The target was the protein-serine/threonine phosphatase from Tetragenococcus muriaticus PMC-11-5.

Target sequence: MGSLESFLHEHIDEEYSPTEIALMMKHYYKDLLAFLAELPLYYEWEQYVFVHAGVDLSKKDWHDSTEEDFLWIREPFHKKKNRTGKTIVFGHTPTFFLHGDNDRSDLWISDDKIGIDGGAVYGGSLHGVVFDKNGLKADHIIRKQ

Starting minibinder: MSSYDVFLIAPKYVDDDGEEKSFYFLVVIRVENENGNTDVFAFSFDSDDDEEVSADDIDDAIERFIAENQ

Predicted structure:
Amino acid sequence: MGSLESFLHEHIDEEYSPTEIALMMKHYYKDLLAFLAELPLYYEWEQYVFVHAGVDLSKKDWHDSTEEDFLWIREPFHKKKNRTGKTIVFGHTPTFFLHGDNDRSDLWISDDKIGIDGGAVYGGSLHGVVFDKNGLKADHIIRKQ
Amino acid sequence: MSSYDVFLIAPKYVDDDGEEKSFYFLVVIRVENENGNTDVFAFSFDSDDDEEVSADDIDDAIERFIAENQ
């Protein structure tokens, strides 16, 4: 863990202005809706797909999911078998709902789907999850101030 | 020494009755380490009241992640 910390400290200190500045400028000035509309619907890296809500697993190619599905899908995505060959990392539906247990905010891992939304705004957990080309590497609980 | 990219994945308003400034983000940070390995960090943010997710909230999450990985 020490090498990651050293790396992030140097670059986050130098670079967290870009993320902060971009959000502040667009958030407090006009064009907020244009900014939101240009954000990617998913990020694909190695065996992973990172997506807000999920994908339409009834499609032959998950890339053919609708924007509404990428942003809002729930139970159809959670229940259908994942035949994409990708590990799908998603939020939107809190893991307490997926676990069926309001006292659980740990990750939900099933069928190459990883739910990372611990429901922090509902008193759960904020997860920072680390992946590499070999799989899930770590899960860190992160809280607001 | 190392480099990173930050991706904000698809926020969405919950409604538009003039009070939903709730944003739902998946934040993805791709880190290319000095040794050539790549790690990807993912956070799911959700602001579900009258408050919006701010740059400060994102910076706080990143700073906490850094501190916890020391």
């Amino acid at each position: 863990m020490g090498s990651l910390e050293s790396f992030l400290h140097e670059h986050i200190d130098e670079e967290y202005s870009p993320t902060e500045i971009a959000l502040m400028m667009k958030h407090y000035y006009k064009d907020l809706l244009a900014f939101l509309a240009e954000l990617p619907l998913y990020y694909e890296w190695e065996q992973y797909v990172f997506v807000h809500a999920g994908v339409d697993l009834s499609k032959k190619d998950w890339h053919d999911s609708t924007e509404e599905d990428f942003l809002w899908i729930r139970e159809p995505f959670h229940k259908k078998k994942n035949r994409t060959g990708k590990t799908i990392v998603f939020g939107h539906t809190p893991t307490f709902f997926l676990h069926g247990d309001n006292d659980r905010s740990d990750l939900w891992i099933s069928d190459d789907k990883i739910g990372i939304d611990g429901g922090a705004v509902y008193g759960g957990s904020l997860h920072g999850v680390v992946f590499d080309k070999n799989g899930l590497k770590a899960d860190h609980i992160i809280r607001k101030q | 020494m190392s480099s990173y990219d930050v991706f904000l994945i698809a926020p969405k308003y919950v409604d538009d009755d003039g009070e939903e400034k709730s944003f739902y983000f998946l934040v993805v940070i791709r880190v290319e380490n000095e040794n050539g390995n790549t790690d990807v960090f993912a956070f799911s943010f959700d602001s579900d009241d009258d408050e919006e997710v701010s740059a400060d909230d994102i910076d706080d999450a990143i700073e906490r992640f850094i501190a916890e990985n020391q």

Every structure and binding effect described here was predicted by computer, not measured.

Round 1 changed the binder's D to L at position 57 and Q to N at 70. In the helix, D57 had grazed target K144, while the terminal Q70 had no stable contact. Predicted binding was essentially unchanged, so the starting design remained the parent, the best design so far. L57 leaned on K144, apparently to little benefit.

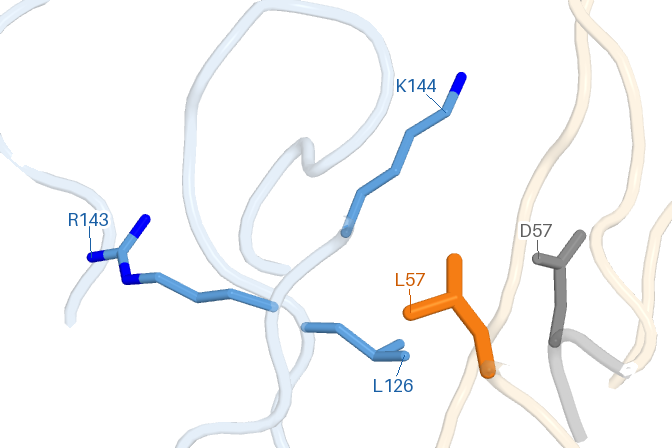
D to L at 57 near target L126, R143 and K144, with the old side chain gray, the new one orange and target residues blue. These views use one predicted model apiece and draw its polar contacts as dashes; the description keeps to bonds found in a majority of the models.

Round 2 tried S to R at position 2, L to F at 26 and E to L at 32. Only L26, in strand 3, had engaged the target, at F50, V51 and I116. Predicted affinity stayed level, and the parent was kept. F26 reached additional target residues, including V89, F90 and G91, but the pose shifted and contacts elsewhere disappeared.

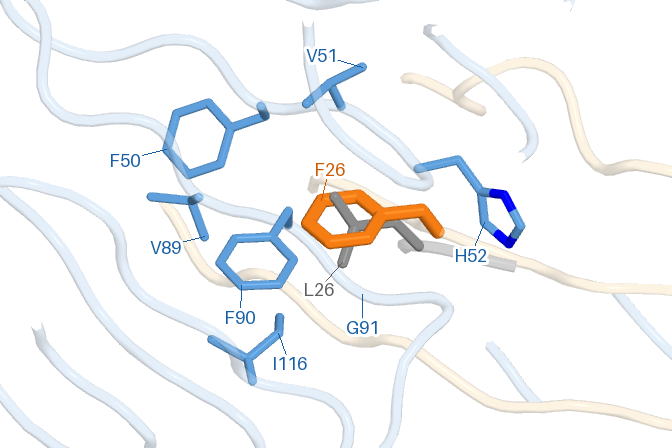
L to F at 26 among target F50, V89, F90 and I116.

Round 3 substituted F to M at position 7 in strand 1 and Y to E at 24 in strand 3, which had touched target Y43 and H52, respectively. This design was predicted to bind better and became the parent. M7 stayed against Y43, while E24 hydrogen-bonded to target H52 and H92. A carboxylate is a good partner for histidines, a plausible explanation, though neither substitution was tested alone.

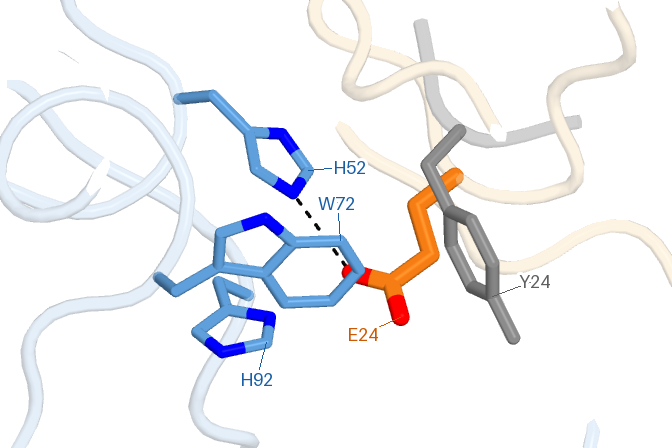
Y to E at 24 beside target H52, W72 and H92.

Round 4 combined I to L at position 9, Y to V at 13 and F to A at 41. Loop residue I9 had contacted target P40, L41, Y42 and H52; strand residues Y13 and F41 had met target W72 and V130. Predicted binding was similar, and nothing was kept. L9 reached target F50, while the smaller V13 and A41 only brushed the surface.

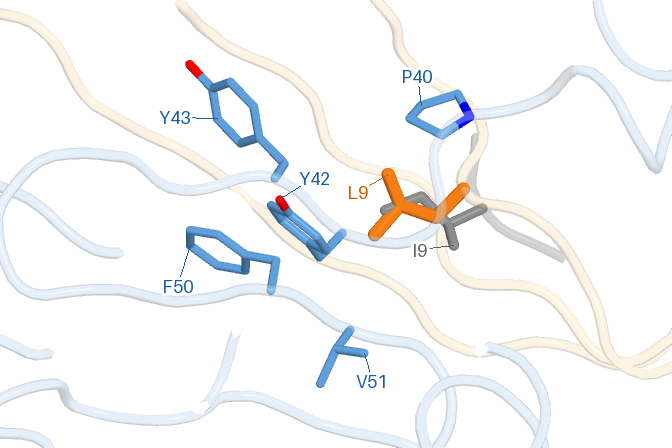
I to L at 9 near target P40, Y42 and F50.

Round 5 altered strand 4, with A to T at position 42 and D to T at 46. A42 had touched target F50 and shared a backbone hydrogen bond with V129; D46 lay against target V121, near the like-charged D117. The pair was expected to neither help nor hurt, and was dropped. T42 preserved the backbone bond and added target F131, while T46 removed the possible repulsion, without evident reward.

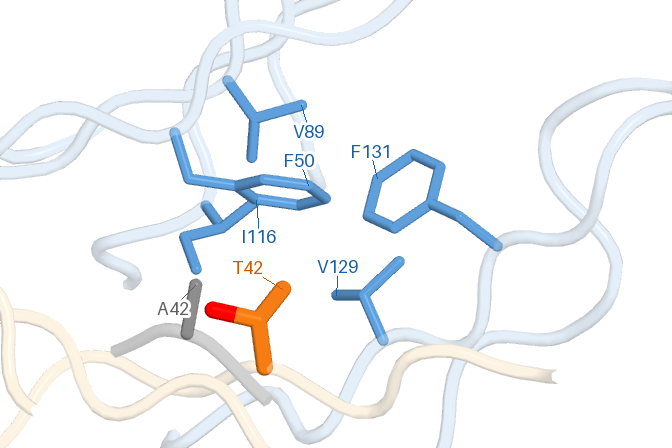
A to T at 42 beside target F50, V129 and F131.

Round 6 made Y to L at position 13 and F to L at 41, replacing the rings against target W72 and V130. Predicted affinity hardly moved, and the parent stood. L13 found target L36, and L41 met target G128 and V129, perhaps an even trade.

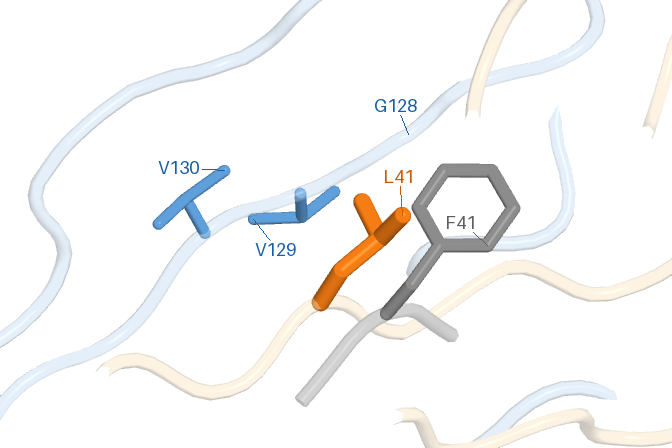
F to L at 41 near target G128, V129 and V130.

Round 7 replaced the same rings at target W72 and V130, using Y to V at position 13 and F to A at 41. The variant was predicted to bind about as well as the parent, which stayed. V13 touched target L33, and A41 made little contact, suggesting that neither ring was essential.

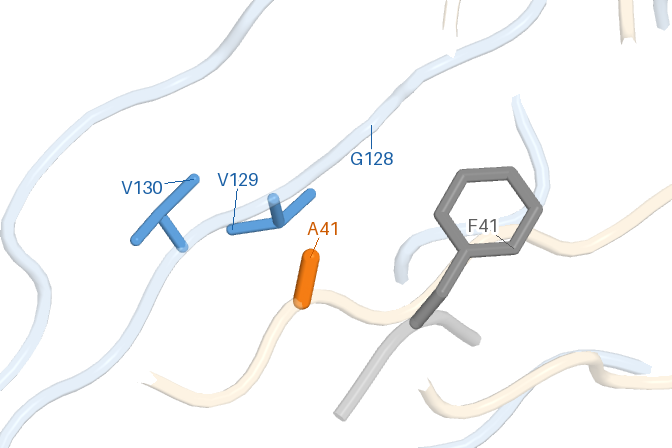
F to A at 41 near target G128, V129 and V130.

Round 8 introduced F to I at position 25, A to D at 42 and E to K at 63. F25 and E63 had skimmed target H52 and K26, while A42 sat against target F50 and paired with V129. Predicted binding was far weaker, and the variant was discarded. No reliable pose emerged, so contacts could not be read. Burying aspartate beside hydrophobic F50 was a likely culprit, given that threonine had been tolerated, but the other substitutions may have contributed.

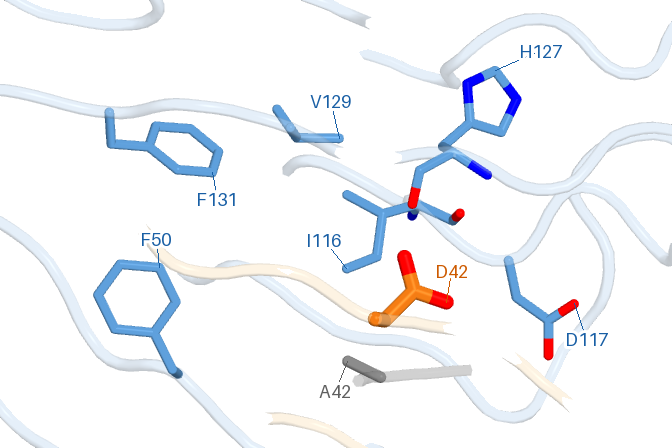
A to D at 42 with target F50, I116, V129 and F131.

Round 9 tested M to L at position 7, against target Y43, and I to V at 66, a helix position grazing target I21. Predicted affinity was much the same, leaving the parent in place. L7 met Y43 just as phenylalanine and methionine had, and V66 remained peripheral.

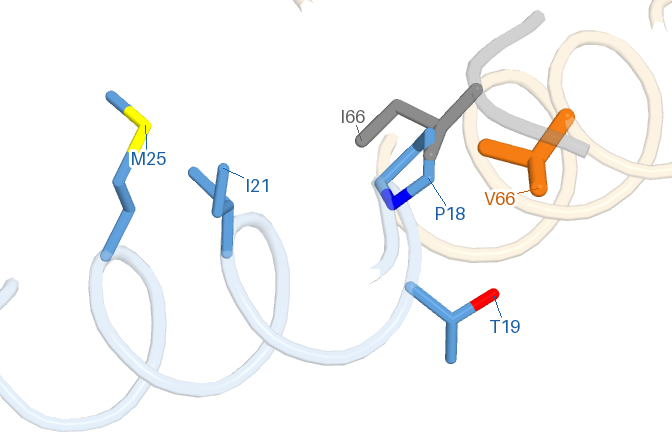
I to V at 66 near target P18, T19 and I21.

Round 10 changed T to V at position 38, F to A at 41 and F to Y at 45. These strand 4 residues had touched target W45, V130 and L126, respectively. By the model, binding was about equally likely, and none was retained. V38 held on to W45, whereas A41 made only glancing contact and binder Y45 had no lasting partner.

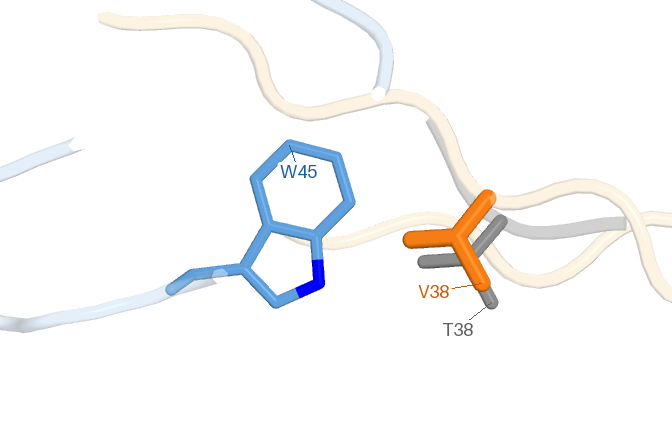
T to V at 38 beside target W45.

Round 11 paired L to F at position 26 with D to F at 39. L26 had nestled against target F50, V51, H52 and I116. In strand 4, D39 had touched target V130 and formed a salt bridge with K137, close to the acidic D132. Predicted affinity was far higher, making this the parent. In a shifted pose, F26 added target V89, F90 and G91, F39 lay against D132 and K137, and binder A10 gained a backbone hydrogen bond to target P40. Fuller packing and relief of repulsion may both have mattered; F26 had brought no net gain in round 2's combination.

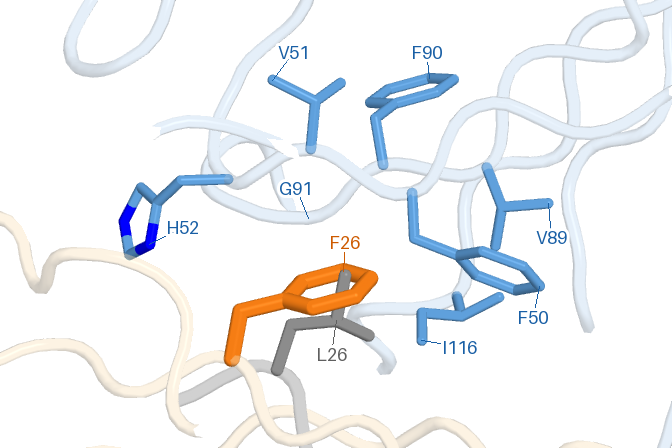
L to F at 26 among target F50, H52, V89, F90 and I116.

Round 12 tried F to W at position 45 and I to N at 58. F45 had rested on target P18 and A22, and the helix residue I58 on target T19 and L126. The design was predicted to bind far worse and was dropped. Binder W45 kept only A22, and N58 only T19. A bulkier ring and a polar amide probably suited this largely nonpolar patch poorly.

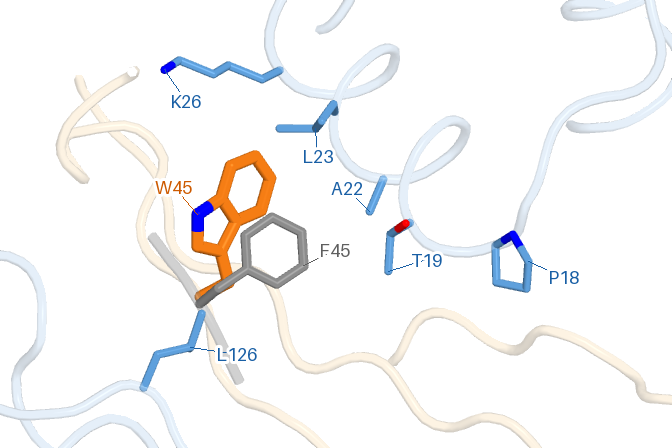
F to W at 45 near target P18, A22 and L126.

Round 13 substituted F to R at position 23 and E to T at 24 in strand 3. F23 had contacted target M25 and Y29, and E24 had bonded to target H52 and H92. Predicted affinity was much lower, so the parent stayed. R23 had no stable contact, and T24 touched H52 without either hydrogen bond. Either loss could explain the drop.

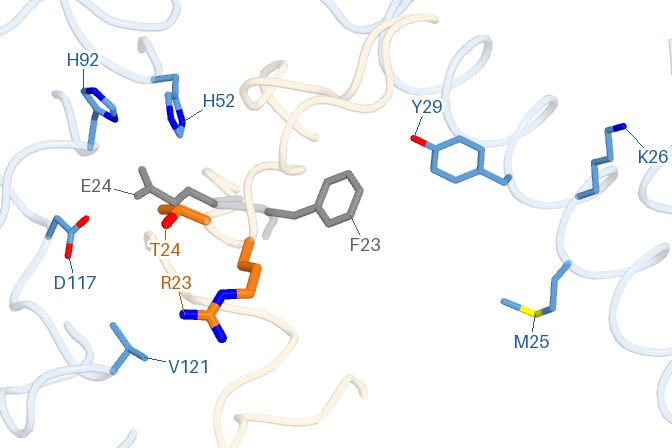
F to R at 23 and E to T at 24 with target M25, Y29, H52 and H92.

Round 14 made P to F at position 11 and D to Y at 59. The loop's P11 had touched target L36 and L39, and the helix's D59 had hydrogen-bonded to target T19. These substitutions were expected to hurt and were not kept. F11 instead met target H52, L71 and W72, while Y59 disengaged. Losing proline's rigidity or the T19 bond may have been responsible.

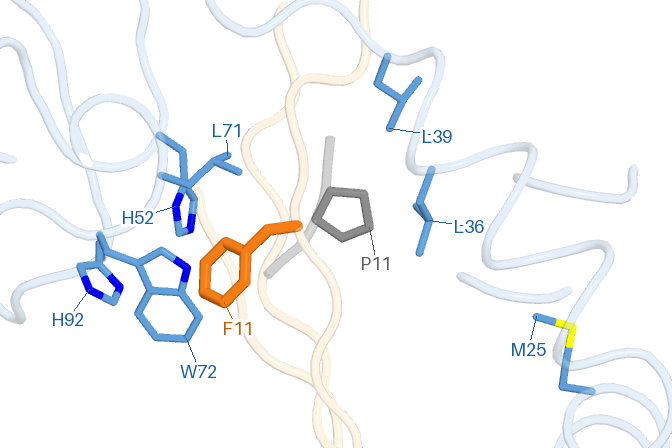
P to F at 11 amid target L36, L39, H52, L71 and W72.

Round 15 combined I to L at position 9, then against target L41 and Y42, with T to V at 38, against target W45. Predicted binding was stronger, and both were carried forward. L9 contacted target Y42 and V51, while V38 offered W45 a wholly nonpolar side chain. Both had appeared in neutral rounds, so the benefit may have depended on their pairing or the surrounding sequence.

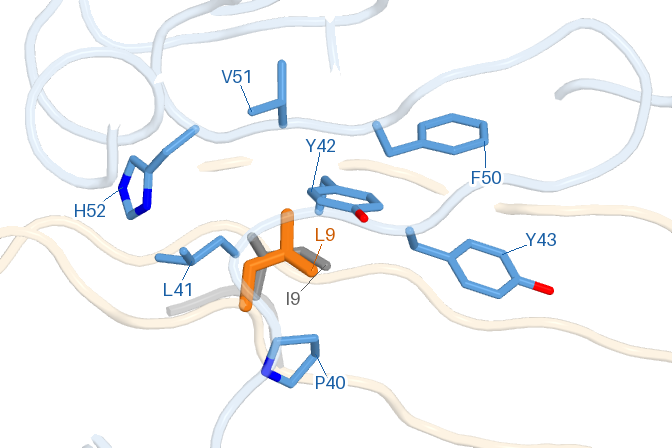
I to L at 9 near target L41, Y42 and V51.

Round 16 introduced A to K at position 10, E to K at 20 and F to L at 26. A10 had touched target L39 and bonded through its backbone to P40 and H52; E20 had met target K26, and F26 had filled the site around target F50. The variant was less likely to bind, by the model, and was set aside. K10 gained a salt bridge with target E67, but K20 lost contact and L26 gave up target H52, V89, F90 and G91. Those losses plausibly outweighed the bridge.

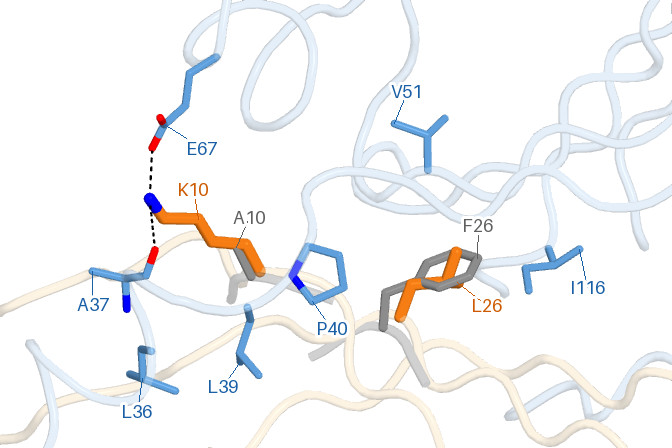
A to K at 10 and F to L at 26 with target P40, V51, E67 and I116.

Round 17 tested L to F at position 9, which had touched target Y42 and V51, and V to W at 38, beside target W45. Predicted binding was much weaker, and the parent remained. W38 still met W45, but F9 only grazed target L39, and binder A10 lost both backbone bonds as the pose moved. One or both rings were probably too large.

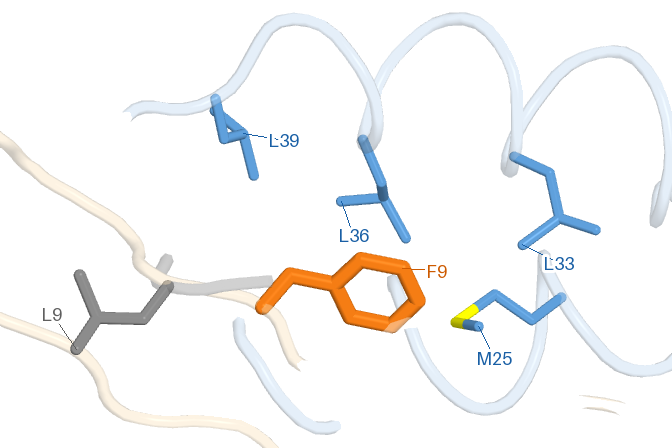
L to F at 9 near target M25, L36 and L39.

Round 18 changed A to R at position 10, K to S at 12 and Y to I at 13. A10 had engaged target L39, P40 and H52. In strand 2, K12 had lain against target H52, W72 and H92, and Y13 against target Y29. Predicted affinity was higher, and this became the parent. R10 kept the P40 bond, formed a salt bridge with target E67 and hydrogen-bonded to the backbone of target L36, A37 and L39. S12 bonded to H52, and I13 added target M25. Arginine's multiple hydrogen-bond donors likely suited this site, though its share of the gain was not isolated.

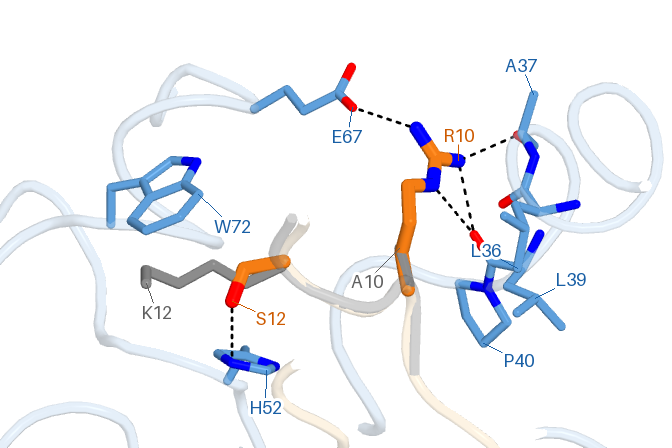
A to R at 10 and K to S at 12 with target L36, A37, L39, H52 and E67.

Round 19 tried L to P at position 8, K to R at 21 and S to A at 54. L8 had touched target I21 and L39, K21 had met target Y29, and the loop's S54 had hydrogen-bonded to target R143. The set was expected to hurt greatly and was rejected. P8 contacted target M25 and L39, R21 scarcely reached Y29, and A54 lost the bond. Proline, lacking a backbone NH, may also have distorted strand 1.

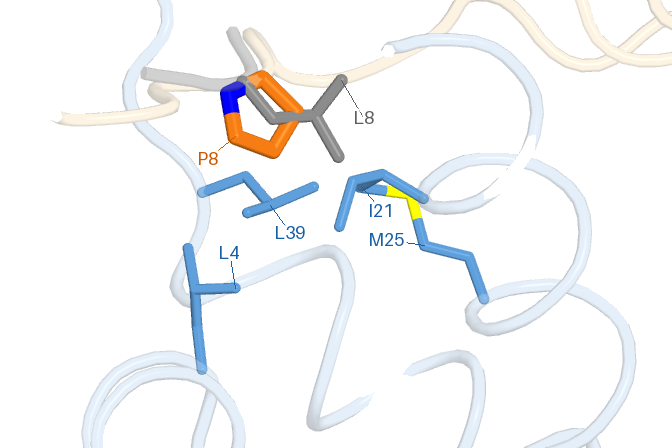
L to P at 8 near target I21, M25 and L39.

The best design came from round 18 and was predicted to bind far better than the start. It carried M7, L9, R10, S12, I13, E24, F26, V38 and F39.

Final sequence: MSSYDVMLLRPSIVDDDGEEKSFEFFVVIRVENENGNVFVFAFSFDSDDDEEVSADDIDDAIERFIAENQ

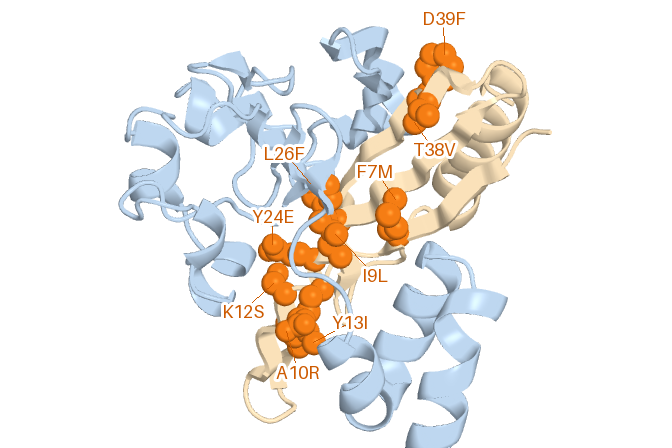
The final complex, with the target pale blue, the binder pale orange and side chains that differ from the start as orange spheres.

Overall, the predictions favored a hydrophobic center: phenylalanine at binder position 26 against target F50, V89 and I116, leucine at 9 against Y42 and V51, and valine at 38 against W45. Binder positions 10, 40 and 42 supplied backbone bonds to target P40, F131 and V129. Around these, the favored combinations placed glutamate at 24 by target H52 and H92, serine at 12 by H52, arginine at 10 by E67, and phenylalanine instead of aspartate at 39 by D132.

Binder positions 7, 13 and 41 tolerated several hydrophobic side chains. Since substitutions always came in groups, individual warnings are inferences, but the predictions favored retaining P11, F23, I58 and D59, and avoiding proline at 8, aspartate at 42, tryptophan at 45 and large rings at 9 and 38.